# Reshaping an antibody against mosquito twinfilin

Our target was an ADF-H domain of twinfilin, an actin-binding protein, from the mosquito Aedes aegypti. The site was a stretch of helix together with nearby loops.

The target sequence: QTGIKANAELLKFFGKCKDGKTRVLKVSIENEELALVDHKAVKKDWEKDYDALVKPLVEDDVPCYILYRLDYKIPTGYAWLLLSWVPEAATVRQKMLYASTKATLKLEFGSSNIKEEINATTKEETTLKGYQKHKI

The starting antibody Fv: VH: QVELVQSGAEVKKPGESLKISCKGSGYTSTFVLIGWVRQAPGKGLEWMGIILFGSLFTRYSPSFQGQVTISADKSISTAYLQWSSLKASDTAMYYCARDDEDIDASAFWYWGQGTLVTVSS VL: DIALTQPASVSGSPGQSITISCTGTSSDVWSNFDVSWYQQHPGKAPKLMIYEVTKRPSGVSNRFSGSKSGNTASLTISGLQAEDEADYYCSSLNARTFHAVFGGGTKLTVL

Modelled complex:
């Protein structure tokens, strides 16, 4: 028996989203799988896109993973941020589920592509200011 | 209707391996939490660890980390507690316990009948 | 890690009320945990009496009630009956580390 893994649609999108056009994708755990919930295209530079594109993806009390493309380059392409949204009000069962599945998500997306990681439990931590505080 | 049925009592010698089981009925939820609890003769309850069936995520009490292995087979709704080398101090009653699928995983609602493990030379 | 401290024993007469305490080691960690209480008669598996600090499972008598103040949770049993004589354990799960712990247990003697 295997743990939770990305479904076929998500795996395919992991490849496609590195084409330079995708700014952000939302991933959740649905039906024992990591599933693509939503994605948004690049509109402006990454700092200007951040709050506008991330805020609508973060639902009150509903955990998810957000993969956000930063504009700086690494040998394998662009660097990505993994934002793990697990609010304090989430159920203990969901907290366990998202804590345990994060490593699989990183491996399947490409661990070398994820250069920054934030574990957010409050909405403030999901904002650009929250990102900036995390770096300090 | 939730029922947890544990494997039968065991009499073992130090150094022997052992794997005991806890089979659940009345559930197929992918996110049930199964815990293992030890009770030495005349002593209190000790939390050993848990497994979340959906992800097979495990967490151990620091006192038992590296001492036992908790595992599961989702296809037969069974959790396991396993020792590679038993000690006399492992003599105890071992309970499995499960949360309620409709209530957040904060308490053990359903308990197995217990498996008595006796380890003596 | 947290530790839960309970008195070793309490006693009361039939009809009286008694309270069993369960004290944690850290107020910050303790304030974020749900507390549950279990009753165990000799030779039997434990039975859940209280979950989420104050809630009773279906089928548990309203003579059993739970509360929490600061670092201390309390189980109160009113109208004591002979069958209440048992061991009682508090327990808590840390929602951030996913570690659980039981208190040391309290033996309740009726008369």
């Amino acid at each position: 028996q295997t743990g939770i893994k990305a479904n076929a649609e998500l795996l395919k999108f992991f490849g496609k989203c590195k084409d330079g056009k995708t700014r952000v994708l939302k991933v959740s755990i649905e039906n024992e799988e990591l599933a693509l919930v939503d994605h948004k295209a690049v509109k402006k530079d990454w700092e200007k896109d951040y709050d506008a594109l991330v805020k609508p993806l973060v639902e009150d009390d509903v955990p998810c993973y957000i993969l956000y493309r930063l504009d700086y380059k690494i040998p394998t392409g662009y660097a990505w941020l993994l934002l793990s949204w697990v609010p304090e009000a989430a159920t203990v069962r969901q907290k366990m589920l998202y804590a345990s599945t994060k490593a699989t998500l990183k491996l399947e997306f490409g661990s070398s592509n994820i250069k920054e990681e934030i574990n957010a439990t409050t909405k403030e931590e999901t904002t650009l200011k929250g990102y900036q505080k995390h770096k300090i | 209707q939730v029922e947890l049925v544990q494997s039968g009592a065991e009499v073992k010698k130090p150094g022997e391996s052992l794997k005991i089981s806890c089979k659940g009925s009345g559930y197929t939820s992918t996110f049930v939490l199964i815990g293992w609890v030890r009770q030495a003769p005349g002593k209190g309850l000790e939390w050993m660890g848990i497994i979340l069936f959906g992800s097979l995520f495990t967490r151990y009490s620091p006192s038992f980390q590296g001492q036992v292995t908790i595992s599961a087979d989702k296809s037969i709704s069974t959790a396991y507690l396993q020792w590679s080398s038993l000690k006399a101090s492992d003599t105890a009653m071992y309970y499995c316990a499960r949360d309620d699928e409709d209530i957040d995983a904060s308490a053990f609602w359903y308990w197995g009948q217990g498996t008595l493990v006796t380890v003596s030379s | 890690d947290i530790a839960l401290t309970q008195p070793a024993s309490v006693s009361g007469s039939p009809g009286q009320s008694i309270t069993i305490s369960c004290t944690g080691t850290s107020s910050d960690v303790w304030s974020n945990f749900d507390v549950s209480w279990y009753q165990q008669h000799p030779g039997k598996a434990p039975k859940l009496m209280i979950y989420e600090v104050t809630k009773r499972p279906s089928g548990v008598s309203n003579r059993f009630s739970g509360s929490k103040s600061g670092n201390t949770a309390s189980l109160t049993i009113s109208g004591l009956q002979a069958e209440d004589e048992a061991d009682y354990y508090c327990s808590s799960l840390n929602a951030r580390t996913f570690h659980a712990v039981f208190g040391g247990g309290t033996k309740l003697t009726v008369l």

Antibody residues carry H: for the heavy chain or L: for the light, numbered sequentially along each; residues without a prefix are the target's. The helix presented Val92, Arg93, Lys95, Met96, Leu97, Ala99 and Ser100, with Ile4, Glu32 and Thr91 in the loops.

Each mutant was made from, and compared with, the best design so far, which we'll call the reference. Both the structures and the binding changes came from a model's predictions, not from measurement.

## H:I50F/H:F57S

In the prediction, H:I50F/H:F57S appeared to impair binding severely. In CDR-H2, H:Ile50 had rested against Met96 and H:Phe57 against Ser100. The mutant could not be placed reliably, so we can only suspect crowding at the first position or lost coverage at the second.

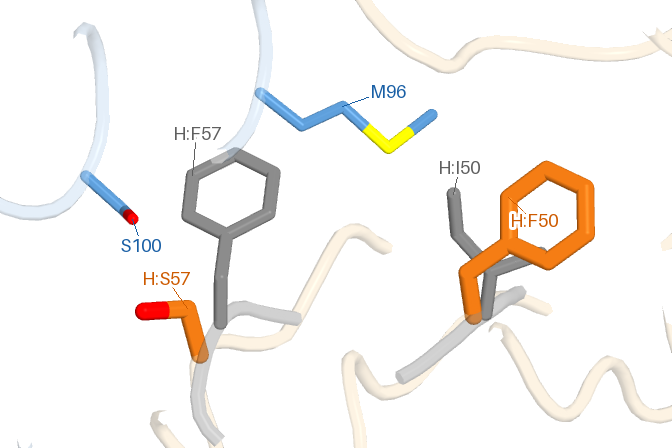
H:I50F/H:F57S overlaid on the reference pose near Met96 and Ser100, with old side chains gray, new ones orange and target residues blue. In every panel, a dashed line is a polar contact in that particular model; the text counts only contacts that most of the models share.

## H:L33I/L:L93I

Introducing H:L33I/L:L93I decreased the predicted affinity. The isoleucines kept the leucines' partners, Met96 and Val92 respectively, but H:Asp104 lost its packing against Val92 and its hydrogen bond to the Arg93 backbone. Branching closer to the main chain may have nudged the fit nearby.

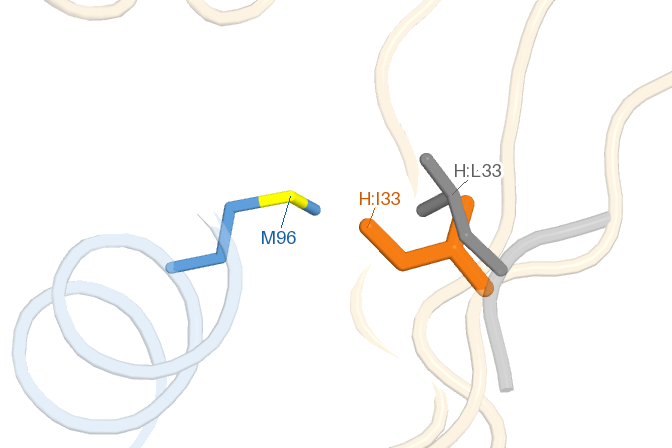
H:L33I beside Met96.

## H:D104E/L:L93F

The H:D104E/L:L93F mutant was predicted to be less able to bind. H:Asp104 had hydrogen-bonded to the backbone of Val92 and Arg93; the longer glutamate instead bonded to Thr91 and formed a salt bridge with Arg93. L:Phe93 stayed on Val92, while L:Phe98 lost Ala99. The new salt bridge apparently did not offset the other changes.

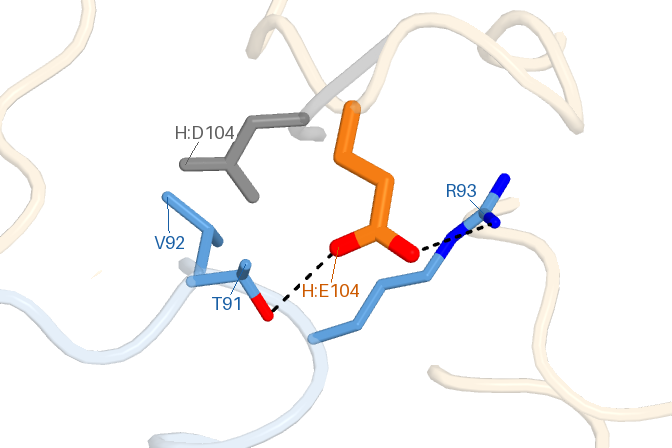
H:D104E with Thr91, Val92 and Arg93.

## L:F98Q

The binder with L:F98Q was expected to bind far less avidly than the reference. This CDR-L3 ring had lain across Lys95, Met96 and Ala99, and with glutamine no dependable arrangement emerged. A polar amide was probably a poor substitute on that largely nonpolar surface.

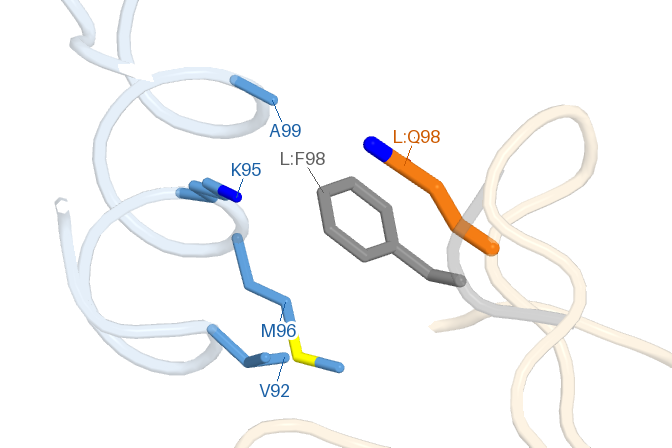
L:F98Q overlaid on the reference pose with Val92, Lys95, Met96 and Ala99.

## H:I103T

With H:I103T, the model suggested, the binder might well bind more avidly. Isoleucine and threonine both hydrogen-bonded to Arg93 through their backbone, so the contacts did not explain the gain. This mutant became the reference.

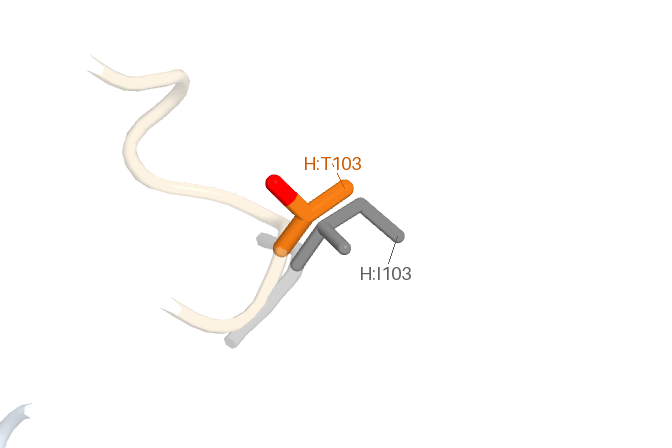
H:I103T, with no target residue close enough to be drawn.

## H:F31N

H:F31N appeared to impair modelled binding. In CDR-H1, H:Phe31 had spanned Ile4, Glu32 and Leu97 while its backbone bonded to Arg93. Asparagine merely leaned on Arg93, presumably being too small and polar to bridge the helix and loops.

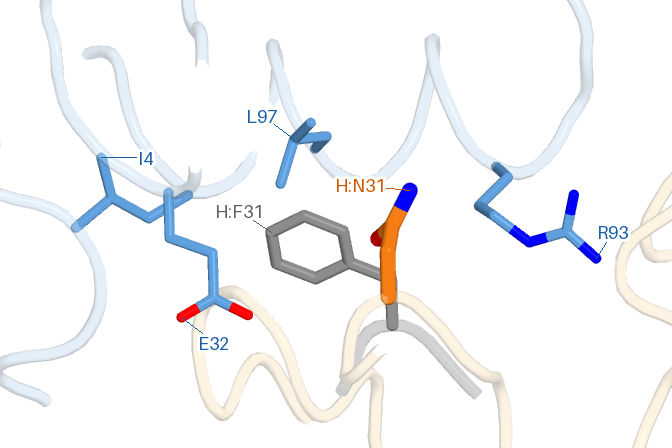
H:F31N among Ile4, Glu32, Arg93 and Leu97.

## H:L52Q/H:D104R

Introducing H:L52Q/H:D104R increased the predicted affinity, and both mutations were carried forward. H:Gln52 preserved leucine's packing against Met96 and Leu97 and added hydrogen bonds to the backbone of Arg93 and Leu97. Glutamine can do both jobs because its polar tip sits on a nonpolar stem.

H:Arg104 gave up aspartate's bond to the Val92 backbone and only grazed Glu88 through Val92. Elsewhere, H:Leu33 settled against Arg93 and H:Ser106 against Val92, while hydrogen bonds from H:Phe31, H:Ser55 and H:Thr103 disappeared. It is tempting to credit the glutamine, but neither mutation was tried alone.

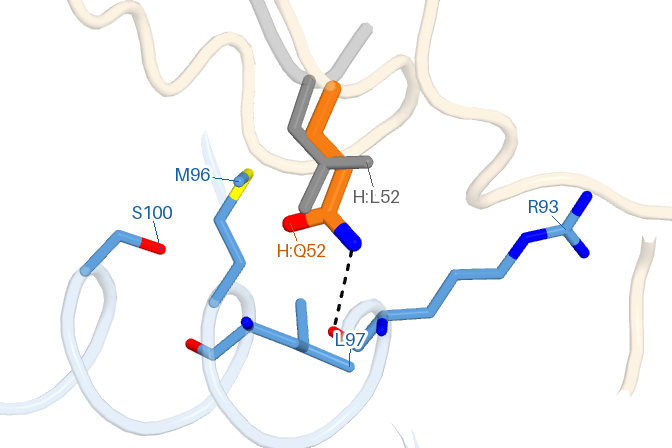
H:L52Q with Arg93, Met96, Leu97 and Ser100.

## H:V32I/H:D99S

H:V32I/H:D99S was predicted to leave the antibody much less able to bind. H:Val32 and H:Asp99 had both pressed against Arg93, the aspartate forming a salt bridge. Isoleucine scarcely reached it, and serine made no lasting contact. Losing the countercharge was a plausible cause, though the mutations were not separated.

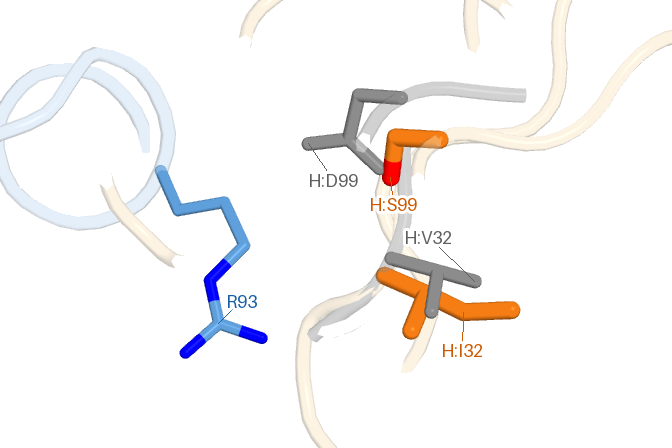
H:V32I/H:D99S around Arg93.

## H:F57W/H:R98K

The binder with H:F57W/H:R98K was expected to bind much less avidly than the reference. Tryptophan retained Met96 and Ser100, lysine still put a positive charge near Arg93, and H:Arg104 even gained a hydrogen bond to the Ala89 backbone. These contacts left the large drop unexplained.

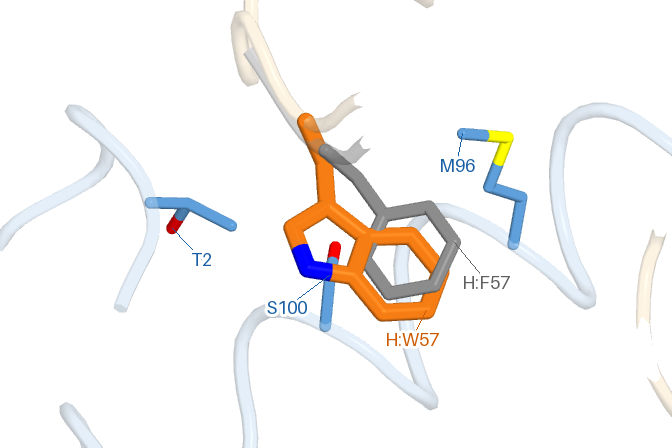
H:F57W with Thr2, Met96 and Ser100.

## H:G54L/H:A105L

With H:G54L/H:A105L, the prediction was for far less avid binding. H:Gly54 had only skimmed the target, whereas leucine lay against Ile4, Glu32 and Leu97. Notice that these were the partners of H:Phe31, which now lost Ile4 and Glu32: the leucine may have displaced the ring. H:Leu105, like the alanine before it, just brushed Val92.

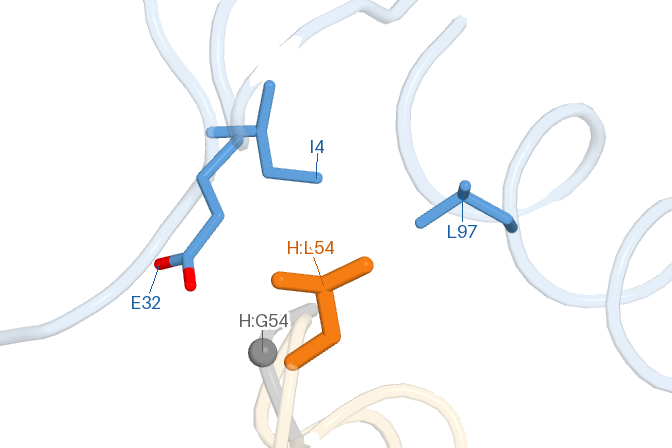
H:G54L beside Ile4, Glu32 and Leu97.

## H:V32T/H:G54R

H:V32T/H:G54R appeared to impair computed binding greatly. H:Arg54 formed a salt bridge with Glu32 that glycine could not offer, but H:Thr32 lost valine's close fit against Arg93. Each position had now figured in another large loss, hinting that valine, glycine or both suited the local shape, although the contacts gave no clear verdict.

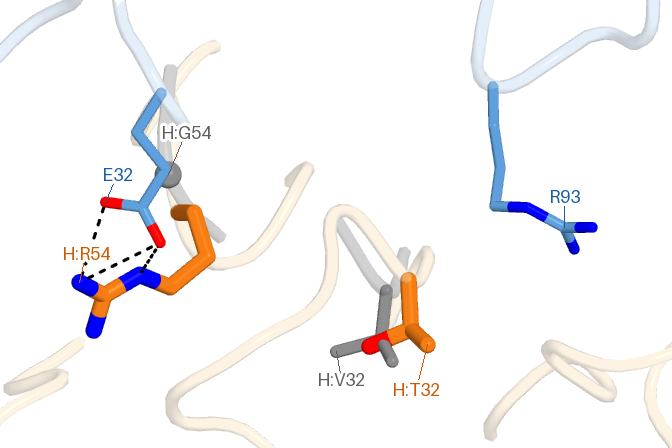
H:V32T/H:G54R with Glu32 and Arg93.

## H:Q52K

Introducing H:Q52K sharply decreased the predicted affinity. Glutamine had bonded to the target's backbone while lying against Met96 and Leu97; lysine yielded no trustworthy complex. Burying a charge beside those hydrophobic residues, close to the positive Arg93, was probably costly.

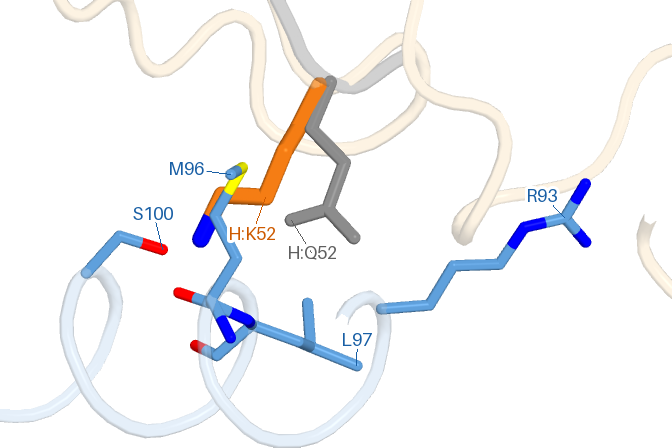
H:Q52K overlaid on the reference pose with Arg93, Met96, Leu97 and Ser100.

## H:F31W/H:S55L

The H:F31W/H:S55L mutant was predicted to be far less able to bind. H:Phe31 had fitted against Ile4, Glu32 and Leu97, with H:Ser55 at the fringe of that patch. Enlarging both may have overfilled the space, but the mutant's placement was too uncertain to tell.

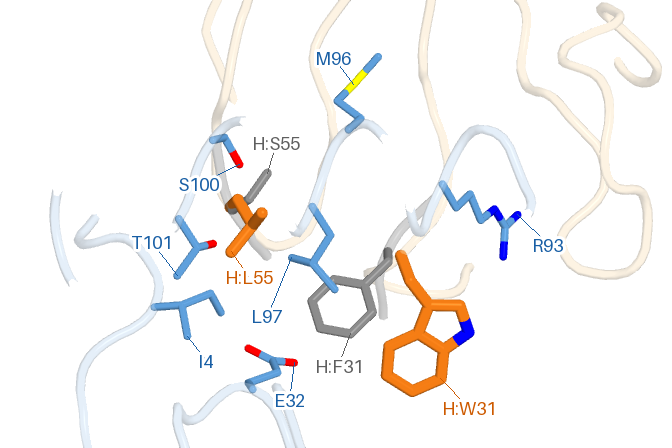
H:F31W/H:S55L overlaid on the reference pose near Ile4, Glu32, Arg93, Leu97 and Ser100.

## H:S106G/L:F98H

The binder with H:S106G/L:F98H was expected to bind far less avidly than the reference. H:Ser106 had touched Val92, and L:Phe98 had covered Lys95, Met96 and Ala99. The model found no convincing fit for the mutant. Histidine's ring may have been too polar, and glycine may have loosened CDR-H3.

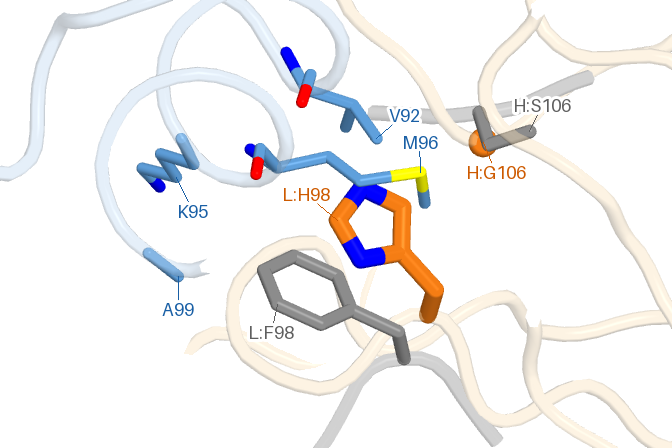
H:S106G/L:F98H overlaid on the reference pose with Val92, Lys95, Met96 and Ala99.

## H:D99Q/L:F98V

With H:D99Q/L:F98V, the binder was modelled as much less avid. The mutations removed both the charge that paired with Arg93 and the ring lying across the helix, and no reliable structure of the complex resulted. Valine, though hydrophobic, may have lacked the reach, but either change could have been responsible.

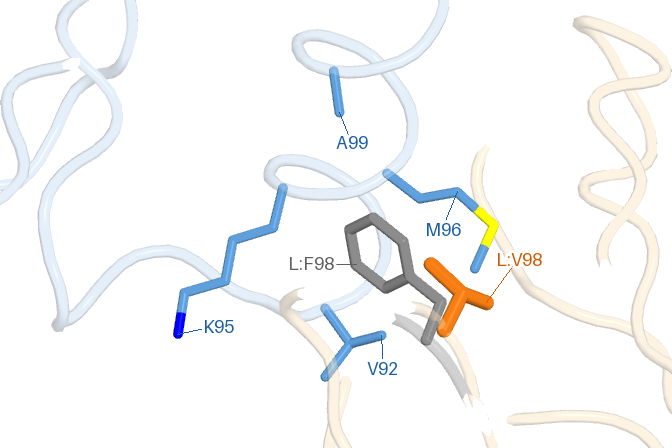
L:F98V overlaid on the reference pose with Val92, Lys95, Met96 and Ala99.

## H:D102N/H:A105S

H:D102N/H:A105S appeared to improve predicted binding, and this mutant became the reference. H:Asp102 had lacked a steady partner, and asparagine only grazed Arg93. Where H:Ala105 had brushed Val92, serine hydrogen-bonded to Arg93 through its backbone, as H:Glu101 and H:Thr103 now did too. Since these bonds came from the main chain, the pair may have helped CDR-H3 curl around the arginine.

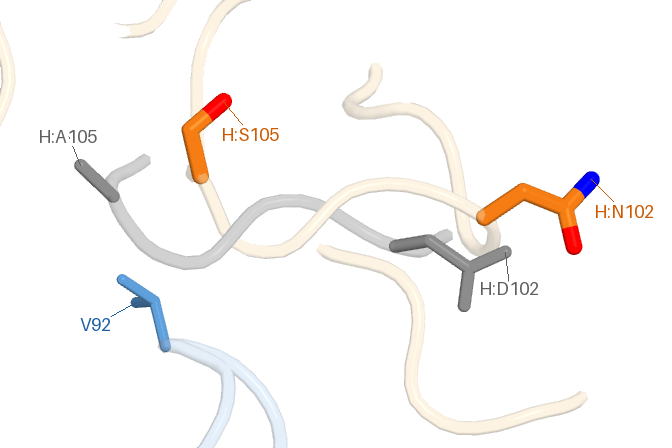
H:D102N/H:A105S with Val92.

## H:Q52E/H:T103W

Introducing H:Q52E/H:T103W greatly decreased the predicted affinity. H:Gln52 had bonded to the backbone of Arg93, and H:Thr103 had engaged that residue through its own backbone. The mutant could not be positioned with confidence. Glutamate's inability to donate a hydrogen bond may have mattered, as may tryptophan's bulk in the loop.

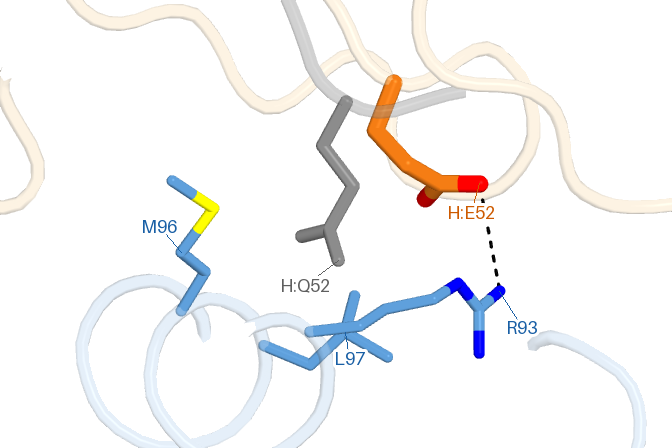
H:Q52E with Arg93, Met96 and Leu97.

## What this target wanted

The best design carried H:L52Q/H:D102N/H:I103T/H:D104R/H:A105S. It was predicted to bind far better than the starting antibody, with a confidently modelled interface.

Its sequence: VH: QVELVQSGAEVKKPGESLKISCKGSGYTSTFVLIGWVRQAPGKGLEWMGIIQFGSLFTRYSPSFQGQVTISADKSISTAYLQWSSLKASDTAMYYCARDDENTRSSAFWYWGQGTLVTVSS VL: DIALTQPASVSGSPGQSITISCTGTSSDVWSNFDVSWYQQHPGKAPKLMIYEVTKRPSGVSNRFSGSKSGNTASLTISGLQAEDEADYYCSSLNARTFHAVFGGGTKLTVL

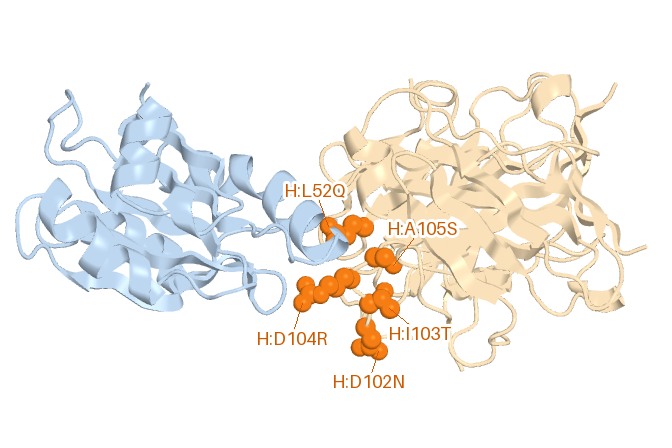
The whole final complex, with the target pale blue, the binder pale orange and side chains that differ from the start as orange spheres.

So what should we take away? First, the predictions favored a CDR-H3 that held Arg93 with a salt bridge from H:Asp99 and backbone hydrogen bonds from H:Asp100, H:Glu101, H:Thr103 and H:Ser105. Compact polar side chains at H:102, H:103 and H:105 seemed to suit that loop. Alongside them, H:Arg104 ended up against Thr91, bonded backbone to backbone with Val92, on which H:Ser106 also rested.

Second, they favored hydrophobic cover along the helix: L:Phe98 over Lys95, Met96 and Ala99, H:Phe31 between Leu97 and the loops, and H:Leu33, H:Ile50 and H:Phe57 around Met96. Within that cover, the neutral H:Gln52 both packed and reached the target's backbone. At the edge, the framework residue H:Lys74 paired with Glu32, though it was never varied.

The clearest things to avoid, judging by single mutations, were polar amides in place of H:Phe31 or L:Phe98 and a lysine at H:52. Paired mutations also argued, less directly, against an acid at H:52, against neutralizing H:Asp99 or replacing H:Val32, and against extra bulk at H:50, H:54, H:55 or H:57. A new salt bridge was no guarantee of a gain: the predictions favored keeping the aromatic rings in place while the loop's backbone gathered around Arg93.